A nanobody against a Desulfovibrionaceae protein

The nanobody covers a patch of helices and loop where exposed hydrophobic side chains lie among charged ones. The target, possibly a single domain, is a Desulfovibrionaceae protein designated NA. All structures and outcomes here are computed predictions, not measurements.

Target: MEISGQLEIGYQDDQGCFHKTFTMRLATLEDIEKAIEAAGIGASTARIRRYEWARTLTQLGSFKDEAITPEMLATLASTEFGILEDAQETLRGKLKAVSNASKNTEC

Starting nanobody: EVQLVESGGGLVQPGGSLTLSCAASGFTDDILLMAWYRQAPGKKRELVAYIKLSGGTKYMKSVKGRFTISRDNAKNSVYLQMNSLRAEDTAVYYCAAFNYRSRKWYWGQGTLVTVSS

Structure prediction before any mutation:
Amino acid sequence: MEISGQLEIGYQDDQGCFHKTFTMRLATLEDIEKAIEAAGIGASTARIRRYEWARTLTQLGSFKDEAITPEMLATLASTEFGILEDAQETLRGKLKAVSNASKNTEC
Amino acid sequence: EVQLVESGGGLVQPGGSLTLSCAASGFTDDILLMAWYRQAPGKKRELVAYIKLSGGTKYMKSVKGRFTISRDNAKNSVYLQMNSLRAEDTAVYYCAAFNYRSRKWYWGQGTLVTVSS
């Protein structure tokens, strides 16, 4: 399951174009472990989140998957982190609701 | 409240061995990563080793083959077996643990290891 959203200002590429749309999937424990390793053990919460989102963003404008890097996310305006945090929390809530509904399904 | 308590530091001769222990309490979820850092006087704090919940480990080059990190998940504890100790290993050793929910590292108060003749 993925969620789509829009950044307020967006990522400005080398051509000067702004990329505002994004698609995000939920992080796995492996995504978090790899983000911590890449961010550096003991890194700040903000840095860990950038490395996490670089793994979980499946689309940012025309960029997809591995083309989305922590360095790109480091250039975003500080207010955009709140948008990404809100999207992540919304996605978590949607997946929790789907999981709870499945409890009532007989096998 | 989250707490990390280190123990096992002390004075040891070059070539000796020492085991550091760290017990974590107050975590509500599994601890994904636990680590040891050290800081010698006048130097930056440096990563010594870390261990993942799955058991995967990584070491700084200068301690690889001499130090072993391990964990006991039932006790939320991490250990550092230090062998073939050298004067350059003299430092305050800090335990660290990662809280998944907050994406935040928590630190102990440190335990002093002195390697001296």

Numbering is sequential along each chain. Every mutation is in the binder, and each variant is made from and compared with the incumbent, the best design so far.

1. Q: What does L to I at position 33, in CDR1, do? A: The calculation has no real preference, so leucine stays. Leucine touches target E33 and I36, whereas isoleucine touches I36 and I41, and binder K52 gains packing against target E37. The exchange appears to be an even one.

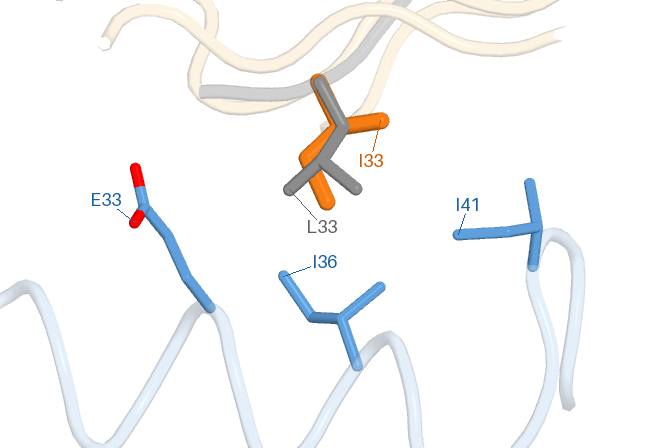
L to I at position 33, with the old side chain gray, the new one orange, and target E33, I36 and I41 blue. Only one of the repeated predictions is pictured each time, with dashes for its possible hydrogen bonds; the description keeps to bonds found in a majority of the models.

2. Q: How about L to D at position 33 with Y to F at position 100, in CDR3? A: This pair is disfavored. F100 settles against target L29, I32 and E33, but D33 gives up leucine's packing and puts a negative charge beside target E33. Binder L32 also loses its packing, and Y50 its hydrogen bond. Repulsion may outweigh the gain, though neither mutation is isolated.

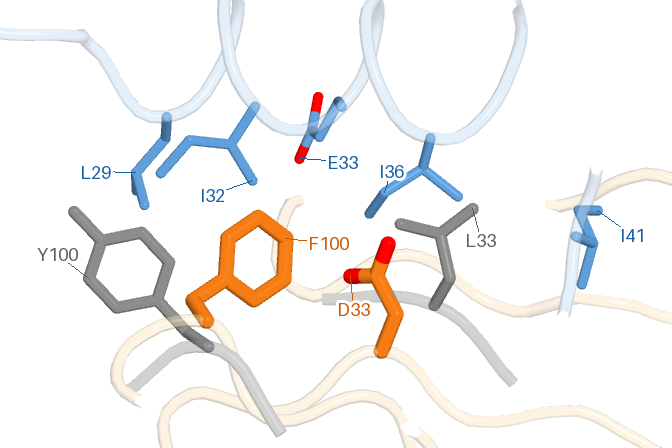
L to D at position 33 and Y to F at position 100, with target L29, I32, E33, I36 and I41.

3. Q: What follows from K to N at position 52, in CDR2, and F to M at position 98, in CDR3? A: The calculation strongly disfavors them. In the incumbent, K52 forms a salt bridge with target E37, and F98 rests on target I36 and I48. The variant cannot be placed reliably, and losing either the charge or the ring could be responsible.

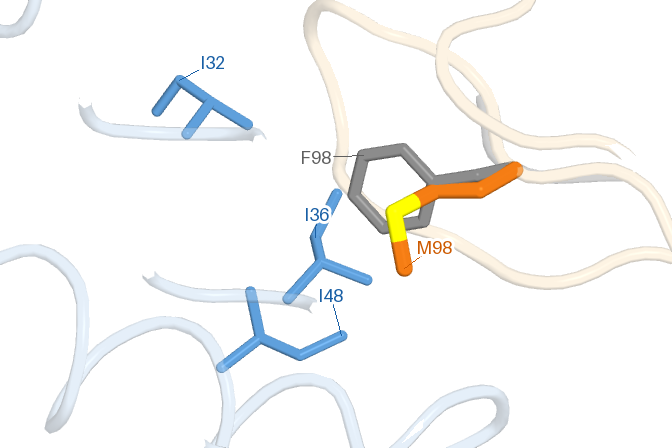
F to M at position 98, overlaid on the incumbent's pose, with target I32, I36 and I48.

4. Q: And L to F at position 32, in CDR1, with F to W at position 98? A: The variant is heavily disfavored. Binder L32 normally meets target L29 and I32, while F98 meets target I36 and I48. Larger rings may crowd these helical residues, but no dependable pose emerges to confirm it.

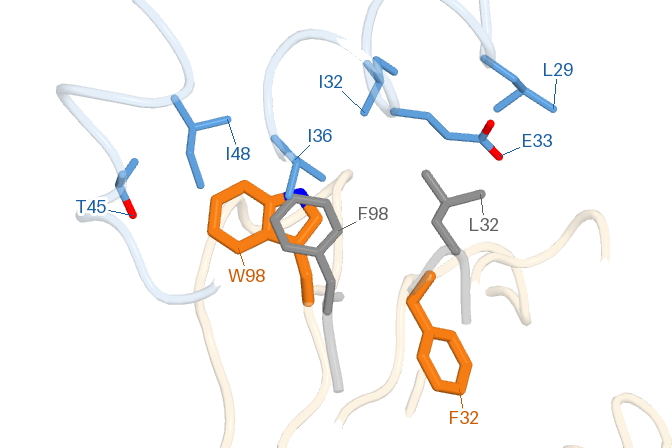
L to F at position 32 and F to W at position 98, with target L29, I32, I36 and I48.

5. Q: What about Y to L at position 50, in CDR2? A: It is disfavored by the calculation. Leucine keeps the contact with target I41 but loses tyrosine's packing and hydrogen bond with target E37. A new salt bridge from binder K58 to E37 apparently cannot replace the ring and its hydroxyl.

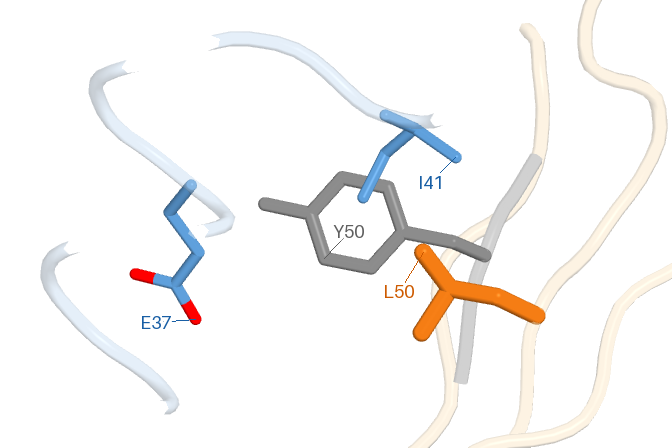
Y to L at position 50, with target E37 and I41.

6. Q: How does R to N at position 103, in CDR3, fare? A: The calculation sharply disfavors it. Arginine lies against target I48 and R49, despite the latter's like charge, forms a salt bridge with E52, and hydrogen-bonds through its backbone to T45. The variant's placement is uncertain, but short, polar asparagine plausibly supplies neither the packing nor the charge pairing.

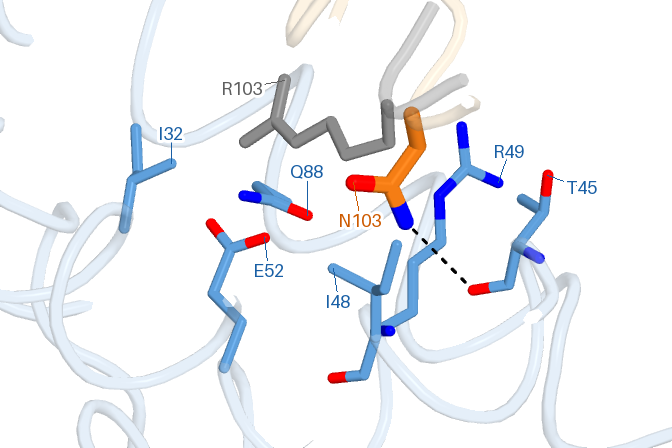
R to N at position 103, with target T45, I48, R49 and E52.

7. Q: What comes of L to W at position 32 with W to D at position 105, in CDR3? A: Together they are strongly disfavored. W105 ordinarily covers target I36, I41 and G42, a nonpolar surface ill suited to aspartate, and a tryptophan at binder position 32 may crowd target L29 and I32. Without a trustworthy pose, both remain inferences.

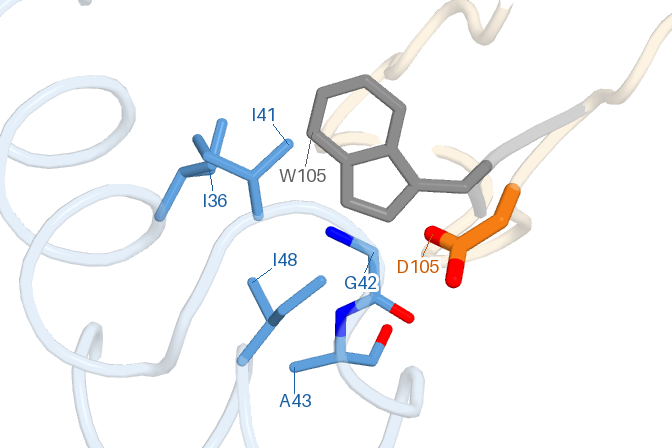
W to D at position 105, overlaid on the incumbent's pose, with target I36, I41 and G42.

8. Q: What of K to H at position 52 with W to F at position 105? A: The calculation disfavors this variant. F105 keeps tryptophan's partners and adds target I48, while H52 still touches target E33 but lacks the salt bridge to E37. That loss is a plausible cause, although binder L32 also leaves target L29.

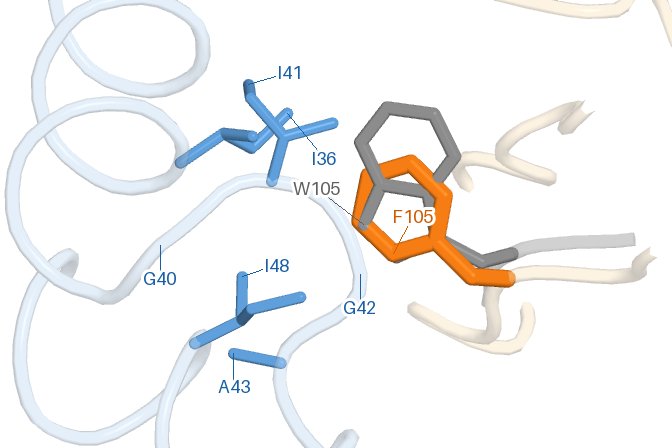
W to F at position 105, with target I36, I41, G42 and I48.

9. Q: What do Y to H at position 100 and K to Q at position 104 do in CDR3? A: They leave the prediction about level. Old and new residues alike only graze the target, near I32 and T45 respectively, so there is probably little to lose.

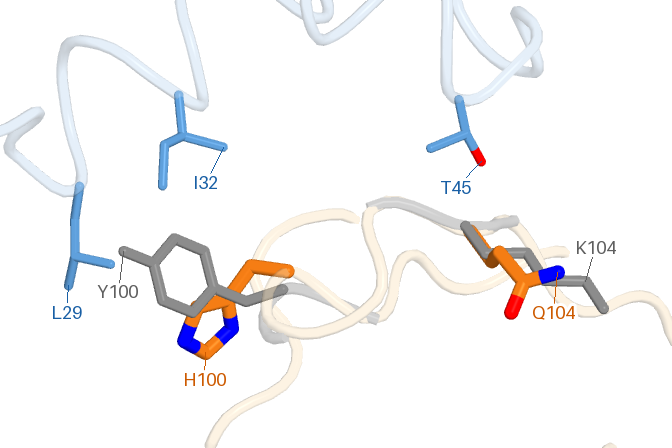
Y to H at position 100 and K to Q at position 104, with target L29, I32 and T45.

10. Q: And F to S at position 98 with R to G at position 103? A: The pair is disfavored by a wide margin. Both original side chains touch target I48, and such small replacements presumably leave it uncovered, besides removing the salt bridge to target E52. No reliable pose is available to check this.

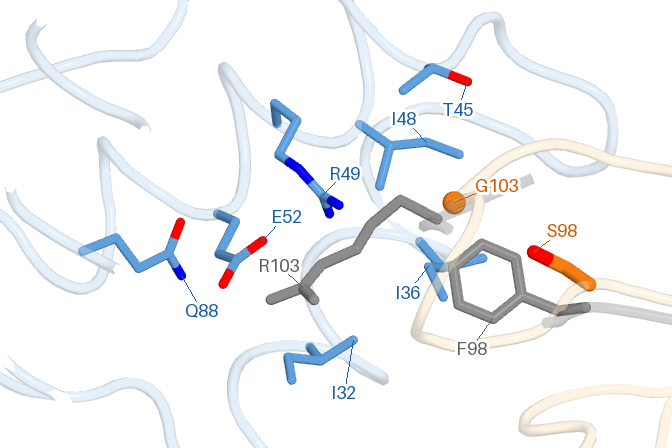
F to S at position 98 and R to G at position 103, with target I36, I48, R49 and E52.

11. Q: What happens with R to T at position 103 and W to Y at position 105? A: It is roughly a tie, and the starting design remains the incumbent. T103 loses the salt bridge but keeps the backbone bond to target T45, contacts T45, I48 and R49, and hydrogen-bonds to R49. Y105 leaves target I36 but bonds to the backbone of G42. Arginine is therefore replaceable, at least in this pairing.

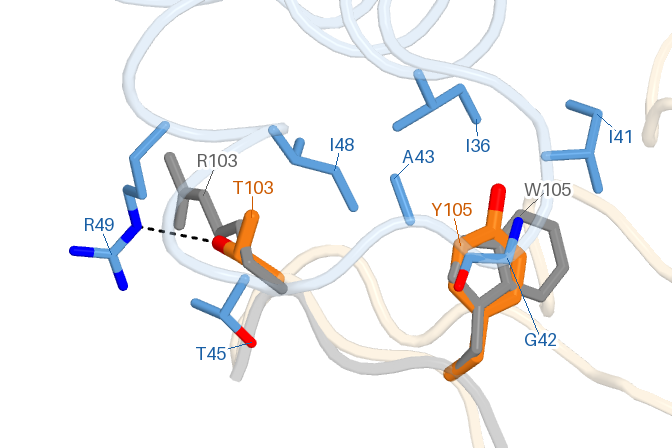
R to T at position 103 and W to Y at position 105, with target I41, G42, T45, I48 and R49.

12. Q: How does L to F at position 33 fare? A: It is favored by the calculation and becomes the incumbent. The ring keeps target E33 and I36 and extends to E37 and I41. Binder S54 and Y100 gain hydrogen bonds to target E33 and E52 respectively, though W105 loses target I36. Broader coverage probably contributes.

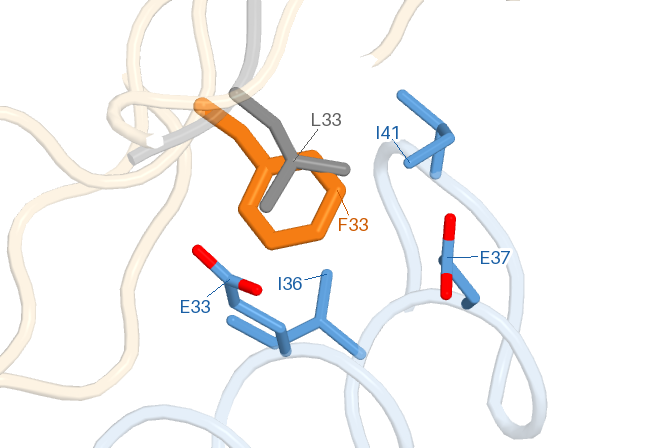
L to F at position 33, with target E33, I36, E37 and I41.

13. Q: What about L to E at position 32 with K to N at position 104? A: The calculation is largely indifferent, and the incumbent stands. E32 only brushes target L29 and I32, while N104 hydrogen-bonds to target T45 and binder Y100 to target Q88. New polar contacts may offset the lost packing.

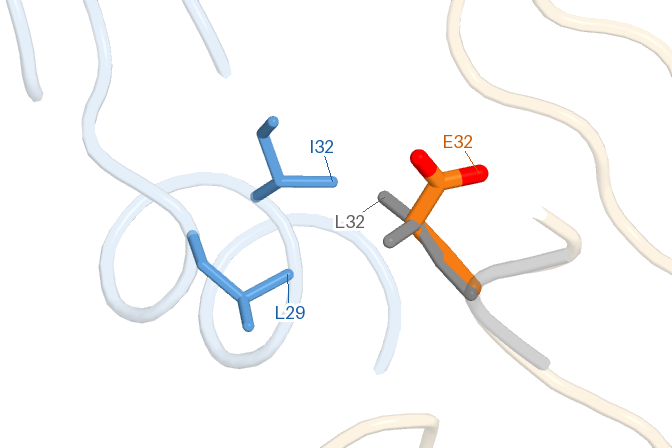
L to E at position 32, with target L29 and I32.

14. Q: What follows from Y to K at position 100 and R to Q at position 101, in CDR3? A: Little changes, and neither is kept. Y100's contact with target I32 and bond to E52 disappear, but so does R101's like-charge approach to target R92. Neither replacement engages the target steadily, so loss and relief may cancel.

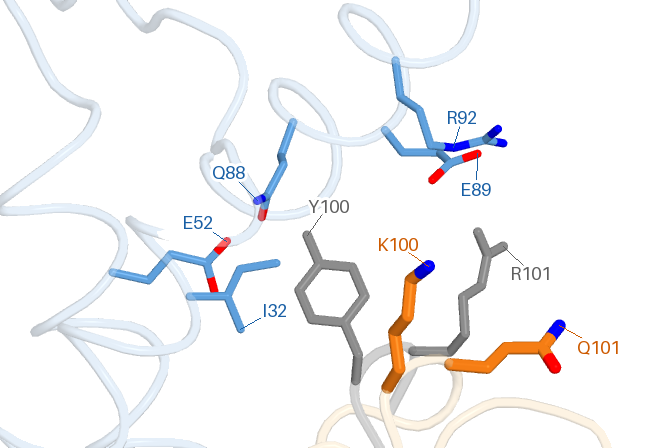
Y to K at position 100 and R to Q at position 101, with target I32, E52 and R92.

15. Q: And T to A at position 57, in CDR2, with Y to L at position 100? A: The calculation favors the pair, and both carry forward. Position 57 has no lasting target contact before or after. L100 keeps target I32 but loses the bond to E52, and binder K52 loses packing against target E37. These contacts do not explain the gain.

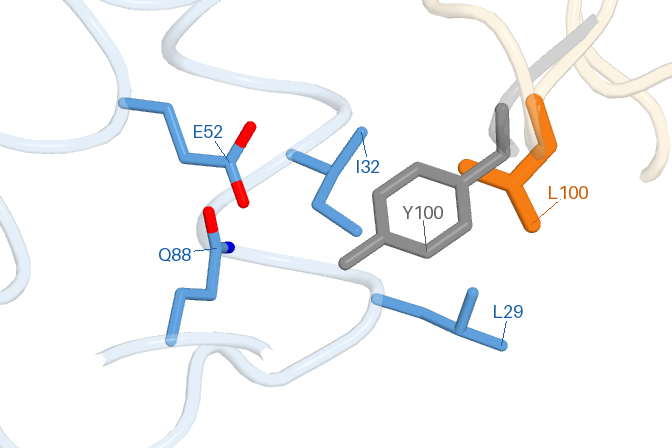
Y to L at position 100, with target L29, I32, E52 and Q88.

16. Q: What comes of F to M at position 33 with S to N at position 102, in CDR3? A: This variant is favored and takes over as incumbent. M33 holds target E33, I36 and E37 but releases I41, N102 merely skims target T45 and R49, and binder F98 gains target I32. Flexible methionine may let the surfaces settle together, but neither mutation can be credited alone.

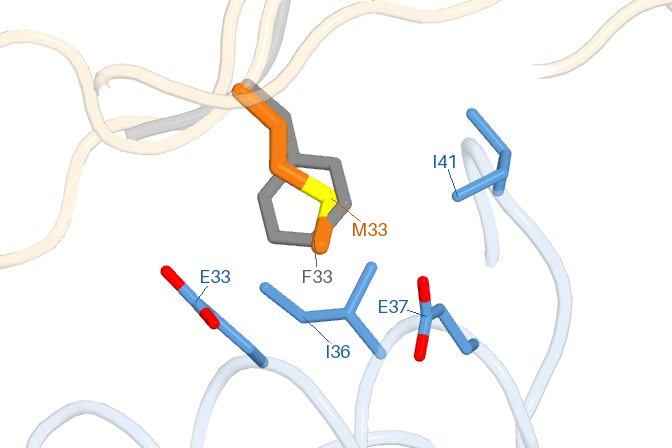
F to M at position 33, with target E33, I36, E37 and I41.

Variant 16 is the best overall, strongly favored over the start and with a confidently predicted interface. It carries L to M at position 33, T to A at position 57, Y to L at position 100 and S to N at position 102.

Final nanobody: EVQLVESGGGLVQPGGSLTLSCAASGFTDDILMMAWYRQAPGKKRELVAYIKLSGGAKYMKSVKGRFTISRDNAKNSVYLQMNSLRAEDTAVYYCAAFNLRNRKWYWGQGTLVTVSS

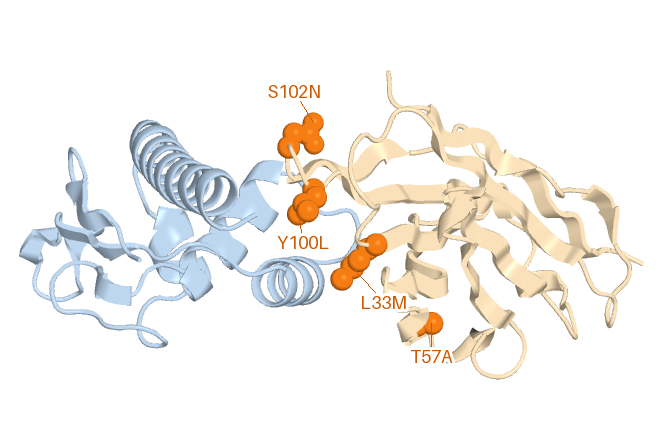
The final complex, with the target pale blue, the binder pale orange and side chains that differ from the start as orange spheres.

What does this target want from a binder? The predictions favor nonpolar cover for its isoleucines: methionine or phenylalanine at binder position 33, F98 across target I32, I36 and I48, and an aromatic residue at position 105 over target I41 and G42. Framework Y37 and L47, never varied, also cover target I41. Target E37 is best served by a hydrogen bond from binder Y50 and a salt bridge from K52. Position 103 suits a side chain that lies along target R49, either arginine or, alongside Y105, threonine. Binder positions 100 and 104 are more permissive.

The predictions argue against leucine at binder position 50 and asparagine at 103. On the weaker evidence of paired mutations, they also discourage aspartate at 33 or 105, bulky rings at 32, and replacing K52 or F98.